# Fitting a nanobody to a DUF1428 protein

A surface that mixes oily and polar groups asks two things of a binder. It should cover the hydrocarbon, and it should offer new partners to any polar group it cuts off from water. The site on this target, a DUF1428 domain-containing protein from Flavobacteriales, poses that problem across helices, strands and loops.

Target sequence: MSSYIDAFLFPIAEEHLQEYQKVAEAVAAIWMEYGVQAYYEFVGDDLSLPGTKSFVEAAGLKENELVIFGWALFPSKDIREDANKKVPQDPRMSKLVGPLMQPESKVFDAGRMLFGGFKFLTGLTE

Starting nanobody: QVQLQESGGGLVEAGGSLRLSCLGSGLVSTLLVVGWFRQAPGKEREFVASIDRLTGDTNYADSVKGRFTISRDNAKNTVYLQMSSLKPEDTAVYYCAGFRWLRGIVWGQGTQVTVSS

Structure prediction before any mutation:
Amino acid sequence: MSSYIDAFLFPIAEEHLQEYQKVAEAVAAIWMEYGVQAYYEFVGDDLSLPGTKSFVEAAGLKENELVIFGWALFPSKDIREDANKKVPQDPRMSKLVGPLMQPESKVFDAGRMLFGGFKFLTGLTE
Amino acid sequence: QVQLQESGGGLVEAGGSLRLSCLGSGLVSTLLVVGWFRQAPGKEREFVASIDRLTGDTNYADSVKGRFTISRDNAKNTVYLQMSSLKPEDTAVYYCAGFRWLRGIVWGQGTQVTVSS
């Protein structure tokens, strides 16, 4: 009922996908320690529907790039706020992500990243 | 929110030195890496140096290795770029940037560095 997600969408060069996946798996585990209930990341596949603004367009996707779409599910906005304050201060985070945050890697092009928080509206699970 | 403000730019002769400062305000603890970028007229913005806010590990562009040193003073929420042996090709607007995991980059306003020959 009071569930909350942070969702994100960004381009990644295909050549960096395997490296990114290993880092993202470790990062997801850290978020779970801080109260995330579920953490998912998906690679784009079928992104063009005629008559709509595509995820390709939204991400500004370039040649040899893929779209990553994912989210972290929190039990409440309060837990989300607390986790967002604490996780960046966990020394494992900077160690894991530092290599990927170099601008030459093109993994985190800030001008093409979408991020936002969403309140629960409705949902069913398993 | 996080805000970054650069200072210390100016005019300097080739071979000279200059120290840039990047003062952070707001939720600066959310930054994992802080870096310096530069943009010369007619060119794209390029990476200069970065420092891991927690561990202090640094990285440098090849063009500045051995001449520039990035450092931090977390008590003052400030990151520094010490520039030495400056060349005319170092002339650019220098930007401070802060990186957050999957939440994008916060940019400063930029400070002009001009190196005369």
């Amino acid at each position: 009922m009071s569930s909350y997600i942070d969702a994100f969408l960004f381009p990644i060069a295909e050549e960096h996908l395997q490296e990114y996946q290993k880092v993202a798996e470790a990062v997801a585990a850290i978020w779970m320690e801080y109260g995330v209930q579920a953490y998912y990341e998906f690679v784009g596949d079928d992104l063009s529907l005629p008559g709509t603004k595509s995820f390709v367009e939204a991400a500004g996707l370039k040649e040899n790039e893929l779209v990553i779409f994912g989210w972290a599910l929190f039990p409440s906005k309060d837990i989300r706020e607390d986790a967002n304050k604490k996780v960046p201060q966990d020394p494992r985070m900077s160690k894991l992500v530092g290599p990927l945050m170099q601008p030459e890697s093109k993994v985190f092009d800030a001008g093409r990243m979408l991020f936002g928080g969403f309140k629960f509206l409705t949902g069913l699970t398993e | 929110q996080v805000q970054l403000q650069e200072s210390g730019g100016g005019l300097v002769e080739a071979g000279g030195s200059l120290r840039l400062s990047c003062l952070g305000s707001g939720l600066v603890s959310t930054l994992l890496v802080v870096g310096w970028f530069r943009q010369a007229p007619g060119k794209e913005r390029e990476f200069v140096a970065s420092i891991d806010r927690l561990t202090g590990d640094t990285n440098y562009a090849d063009s500045v290795k051995g001449r520039f040193t990035i450092s931090r003073d977390n008590a003052k929420n400030t990151v520094y770029l010490q520039m030495s042996s400056l060349k005319p090709e170092d002339t650019a607007v220098y930007y401070c940037a802060g990186f957050r995991w999957l939440r994008g980059i916060v940019w400063g306003q930029g400070t002009q560095v001009t190196v005369s020959s």

Every structure and outcome here comes from computation, and none has been measured. Residues are numbered sequentially along each chain, without an antibody numbering scheme.

In the starting model, the binder's CDR3 loop sets W101 and L102 against hydrophobic target residues, while its R103 forms a salt bridge with target D6. CDR1 and CDR2 meet the target between P88 and Q102, and the binder's framework residues F37 and F47 rest on target P103. A script chooses the substitutions, and each candidate is built from and compared with the working design, the best so far.

## 1. L102I and R103Y

Carrying L102I and R103Y, the nanobody is predicted to bind more weakly than the working design. In CDR3, L102 lies against target F8, F10, F108 and M113, while R103 pairs with target D6 and hydrogen-bonds to N84. Isoleucine branches closer to the backbone, and tyrosine cannot form a salt bridge. Either could hurt, but the candidate has no reliable placement on the target, and both substitutions are dropped.

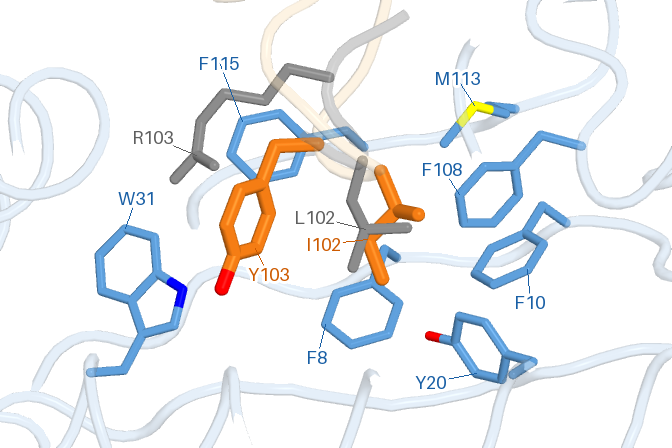
L102I and R103Y near target F8, F10, F108, M113 and F115, with old side chains gray, new ones orange and target residues blue. In every panel, a dashed line is a polar contact in that particular model; the text counts only contacts that most of the models share.

## 2. S50P

The calculations indicate that S50P is roughly neutral toward complex formation. This CDR2 serine hydrogen-bonds to target Q102, which a proline side chain cannot do. That bond may contribute little, although the new complex is too uncertain to confirm it. Serine stays.

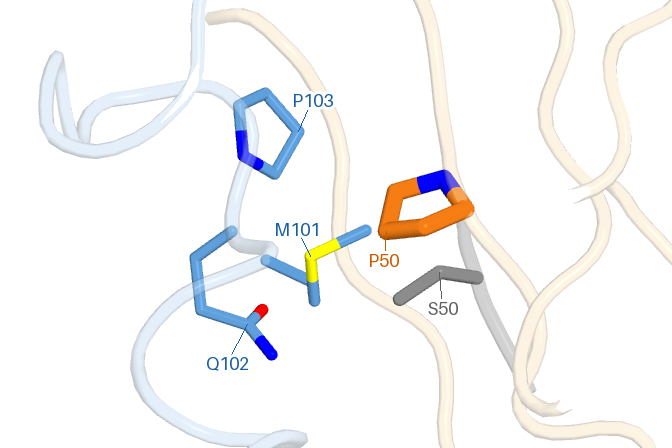
S50P beside target M101, Q102 and P103.

## 3. T30S and V33A

Relative to the working design, T30S and V33A give an about equivalent binder in the predictions. Both trim CDR1 side chains at the fringe of the interface. T30 grazes target N84 and P88, and serine still grazes P88. V33 brushes target M101, while alanine makes no consistent contact. There is apparently little to lose, and neither change is kept.

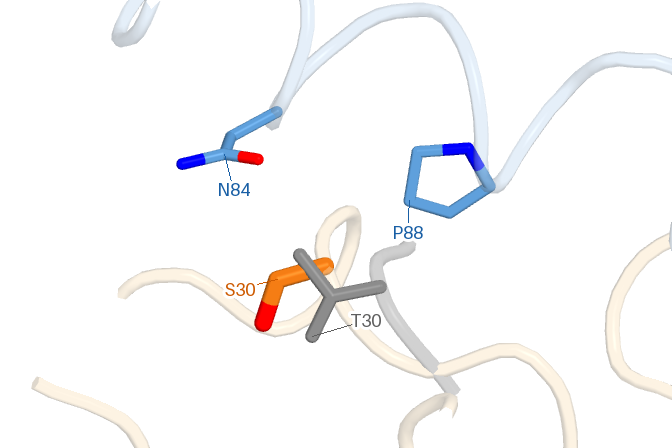
T30S beside target N84 and P88.

## 4. W101I and L102E

W101I with L102E in the binder: computed to bind more poorly than the working design. The large ring of W101 lies among target Y20, V27, M93, V97 and F108, a space isoleucine is unlikely to fill. Glutamate brings a negative charge to where L102 meets the target's phenylalanines. With no dependable model of the complex, these possible costs cannot be separated. The pair is discarded.

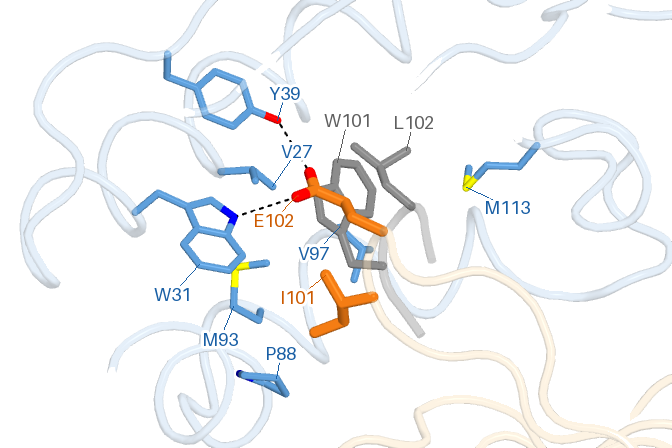
W101I and L102E among target V27, W31, Y39, M93, V97 and M113.

## 5. L32P and R100M

Here's my read on L32P with R100M: a predicted loss in affinity. L32 in CDR1 covers target P88 and M101, whereas R100 in CDR3 only skims M101. Proline shortens the side chain and constrains the backbone, and methionine removes a charge. Lost packing or altered loop shape is plausible, but the binding geometry is unresolved. The working design stands.

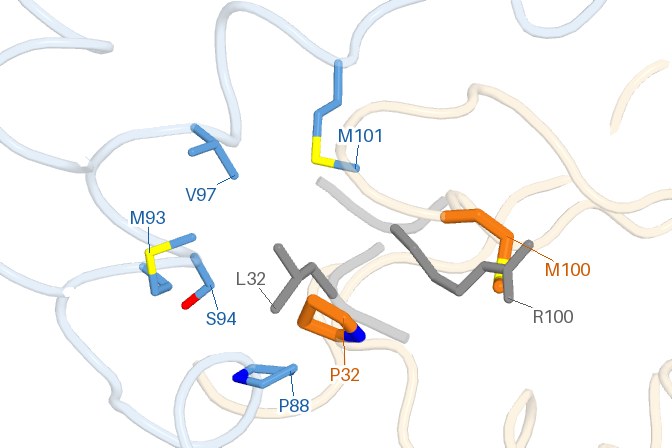
L32P and R100M, overlaid on the earlier design's pose, near target P88, V97 and M101.

## 6. S29D and G104F

With S29D and G104F, the nanobody is expected to be a weaker binder than the working design. S29 in CDR1 touches target Q89, and G104 in CDR3 sits just within reach of target A110 and M113. Aspartate adds a charge, while phenylalanine needs far more room than glycine and allows fewer backbone shapes. No trustworthy structure shows which matters, and neither is retained.

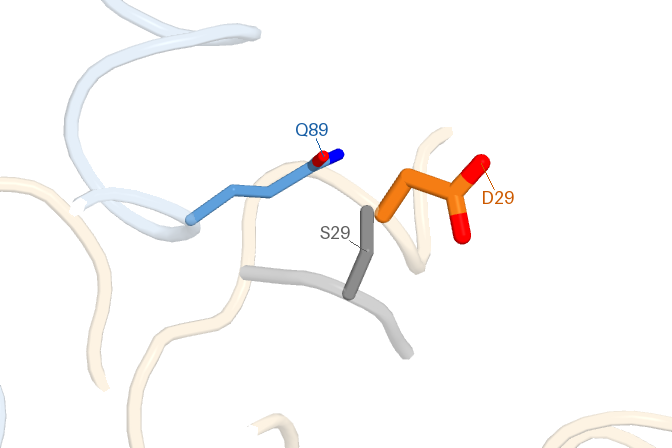
S29D beside target Q89.

## 7. L102Q

The calculations indicate that L102Q favors complex formation. Leucine at this CDR3 position offers only hydrophobic contact, with target F8, F10, F108 and M113. Glutamine still lies against F8, and its amide hydrogen-bonds to target Y20, Y39 and E41.

A pocket that looks oily from leucine's contacts thus also holds hydroxyls and a carboxylate. An amide both donates and accepts hydrogen bonds, so it probably satisfies these groups without burying another charge. As the only substitution, L102Q earns the credit and enters the working design.

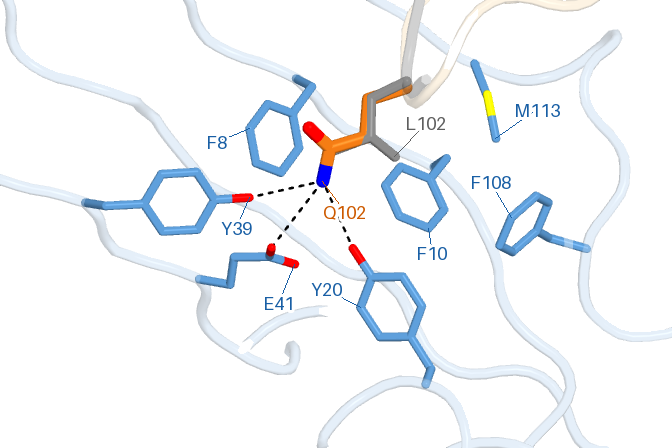
L102Q among target F8, F10, Y20, Y39, E41, F108 and M113.

## 8. S29G, L32V, R53K and G104D

Relative to the working design, S29G, L32V, R53K and G104D make a far poorer predicted binder. The CDR1 changes shorten side chains that meet target Q89 and P88, and R53 in CDR2 only grazes those same residues. G104D introduces a charge near nonpolar target A110 and M113. Reduced packing and an unpartnered charge are reasonable suspects, but the candidate cannot be placed with confidence. None is carried forward.

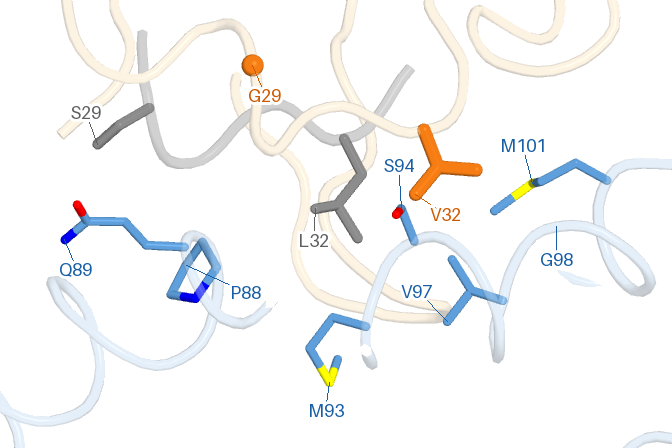
L32V and S29G near target P88, Q89, V97 and M101.

## 9. W101F and Q102W

W101F and Q102W in the binder: modelled as binding less well than the working design. W101 reaches target Y20, V27, M93, V97, L100, M101 and F108, and the smaller phenylalanine retains only V27, M93 and V97. Tryptophan at binder position 102 contacts target F8, F10, V27, W31, Y39 and F115, but gives up glutamine's hydrogen bonds. The added aromatic packing apparently fails to repay the combined losses, so the binder keeps W101 and Q102.

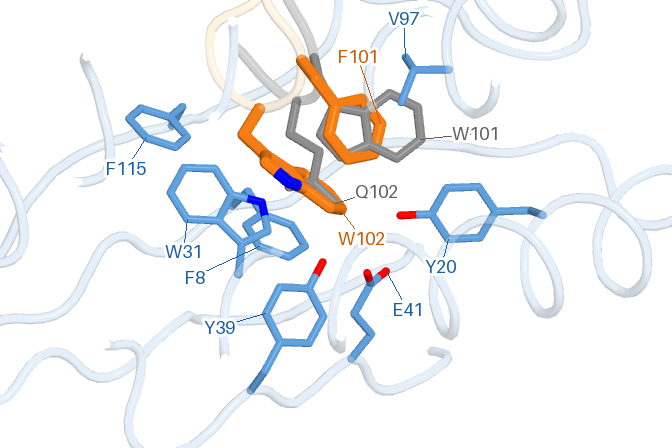
Q102W and W101F among target F8, Y20, W31, Y39, E41, V97 and F115.

## 10. S29F, L31I, V33R and L54Q

My read on S29F, L31I, V33R and L54Q is a large predicted gain in affinity. In CDR1, phenylalanine 29 extends serine's contact with target Q89 to K85 as well. Arginine 33 hydrogen-bonds to target Q102, where valine only brushed M101. Binder position 31 makes no steady contact before or after.

In CDR2, L54 simply rests on target Q89, whereas glutamine hydrogen-bonds to the target backbone at P88 and Q89, and to S94. Meanwhile, binder N59 loses its hold on target Q102. Broader packing and better polar pairing probably outweigh that loss, though no single substitution can be credited. All four join the working design.

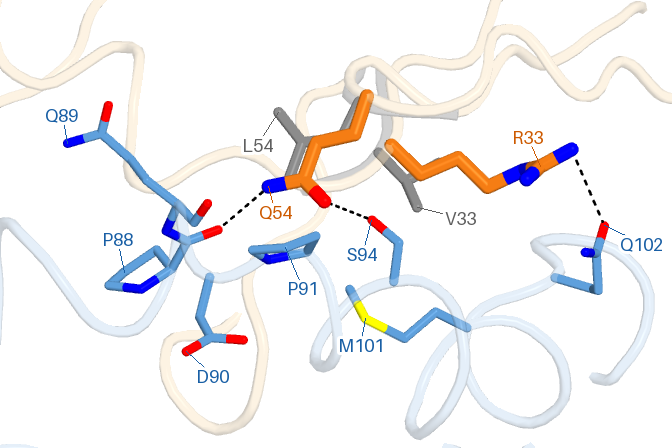
L54Q and V33R near target P88, Q89, S94, M101 and Q102.

## 11. F29Y, L32M, R33W and R103S

Carrying F29Y, L32M, R33W and R103S, the nanobody is predicted to bind far more weakly than the working design. F29 covers target K85 and Q89, and L32 covers P88 and M101, but their replacements are fairly conservative. The arginine changes are more drastic: tryptophan replaces the group bonded to target Q102, and serine is probably too short to reach R103's target partners, N84 and F115. Without a credible bound arrangement, the cause stays open. The set is dropped.

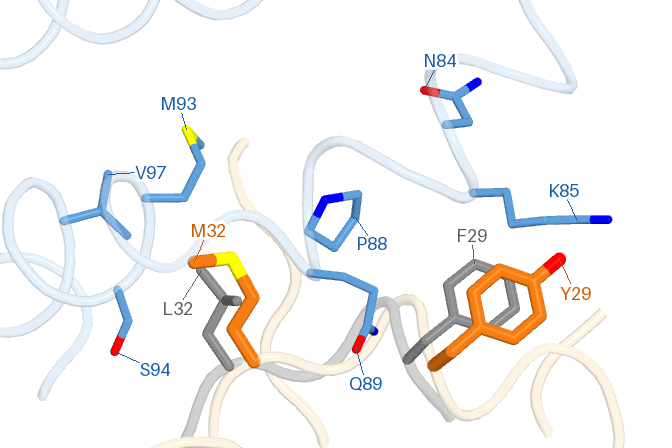
L32M and F29Y near target N84, K85, P88 and Q89.

## 12. F29Y and S50E

By the calculations, F29Y with S50E disfavors complex formation. Tyrosine keeps the contacts with target K85 and Q89 and adds N84, while glutamate touches target P103 as serine does. The losses appear elsewhere: binder L32 leaves target M101, and binder R33 loses its hydrogen bond to target Q102. One or both substitutions may disturb these neighbors. Neither is kept.

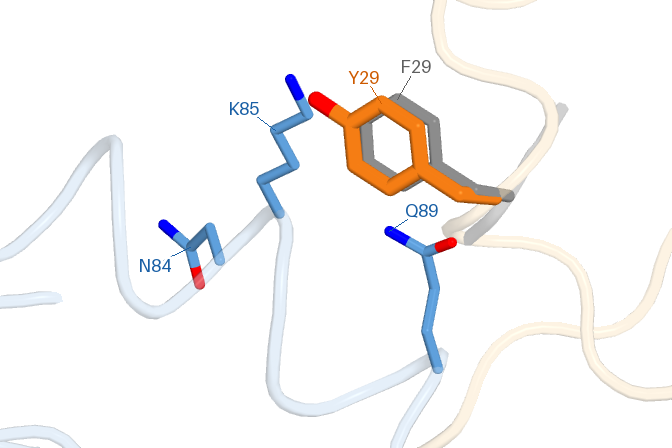
F29Y beside target N84, K85 and Q89.

## 13. R100K and G104W

Compared with the working design, R100K and G104W leave a far poorer binder in the computation. Both original CDR3 residues make only glancing contact, R100 with target M101 and G104 with target A110 and M113. Lysine preserves the charge, whereas tryptophan puts the largest side chain where there was none. Crowding or loop distortion seems plausible, but no reliable structure tests that idea. Both are set aside.

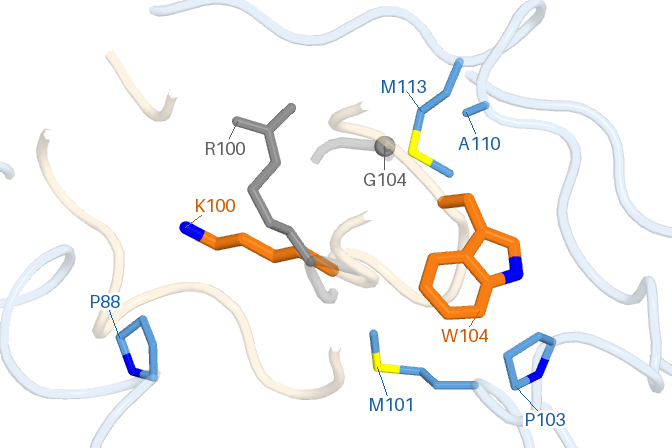
G104W and R100K, overlaid on the earlier design's pose, near target M101, A110 and M113.

## 14. T30S and I105A

T30S and I105A in the binder: expected to bind better than the working design. Serine 30 grazes target P88 just as threonine does, and alanine 105 in CDR3 reduces isoleucine's packing against target A110 to a light touch. These local contacts do not explain the gain.

Nearby, however, binder Q102 picks up target F10, and binder R103 recovers the salt bridge to target D6 that the working design had lost. A smaller residue at 105 may let CDR3 settle better, though neither substitution is tested alone. Both are kept.

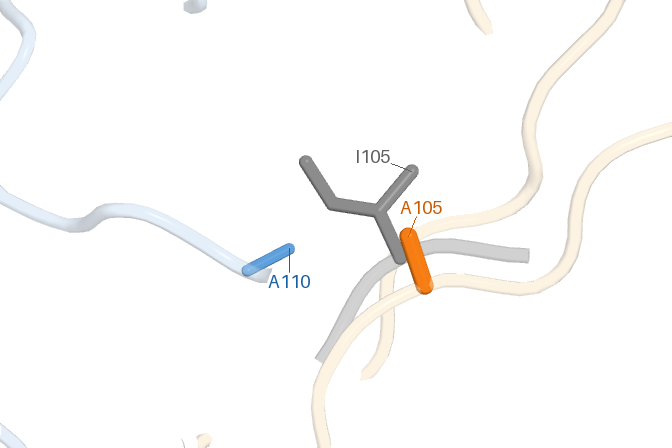
I105A beside target A110.

## 15. D52S, F99Y, W101T and R103K

I read D52S, F99Y, W101T and R103K as a large loss in predicted affinity. D52 in CDR2 hydrogen-bonds to target S94, and F99 in CDR3 rests on target A110. Threonine is unlikely to fill W101's broad hydrophobic pocket. Lysine keeps R103's charge but lacks its flat guanidinium group, which may suit target D6, N84, W31 and F115. The new complex is too uncertain to apportion blame, and the working design is unchanged.

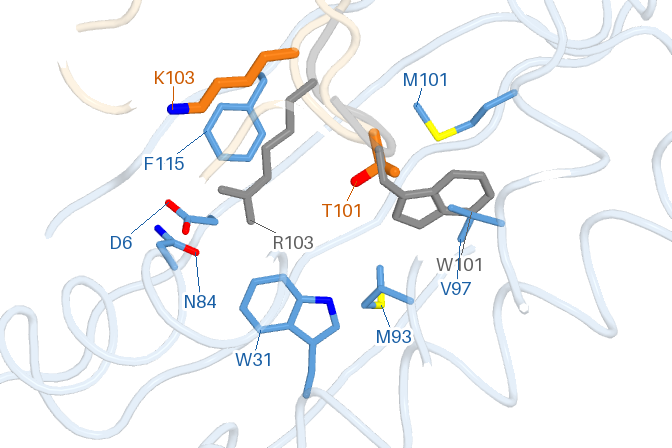
W101T and R103K, overlaid on the earlier design's pose, near target D6, W31, N84, M93, V97 and F115.

## The resulting design

The best design overall is candidate 14: QVQLQESGGGLVEAGGSLRLSCLGSGLVFSILRVGWFRQAPGKEREFVASIDRQTGDTNYADSVKGRFTISRDNAKNTVYLQMSSLKPEDTAVYYCAGFRWQRGAVWGQGTQVTVSS

It carries S29F, T30S, L31I, V33R, L54Q, L102Q and I105A. Its interface is modelled with confidence, and it is predicted to bind far better than the starting nanobody.

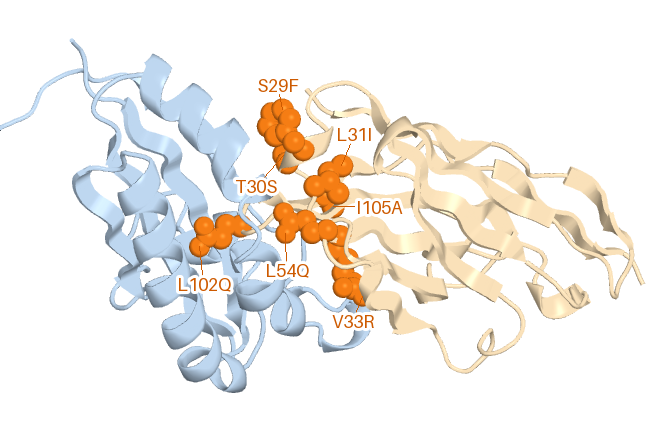
The final complex, with the target pale blue, the binder pale orange and side chains that differ from the start as orange spheres.

## What this target wants

The predictions favor a CDR3 with tryptophan at 101 for the hydrophobic pocket, glutamine at 102 for target Y20, Y39 and E41, and arginine at 103 for target D6 and N84. Only the glutamine's benefit is isolated by a single substitution. Small residues follow in the best design, glycine at 104 and alanine at 105.

Around that core, the favored binder packs F29 and L32 against the target's helical residues and uses D52 and Q54 for hydrogen bonds around target S94. Its polar R33, D57 and N59 meet target Q102, and its framework aromatics F37 and F47 cover target P103.

The predictions argue against shrinking binder W101, replacing L32 or R103, or adding bulk or charge at 104, although each warning comes from combined substitutions. They also favor keeping a neutral, hydrogen-bonding amide at binder position 102, however oily its surroundings first appear.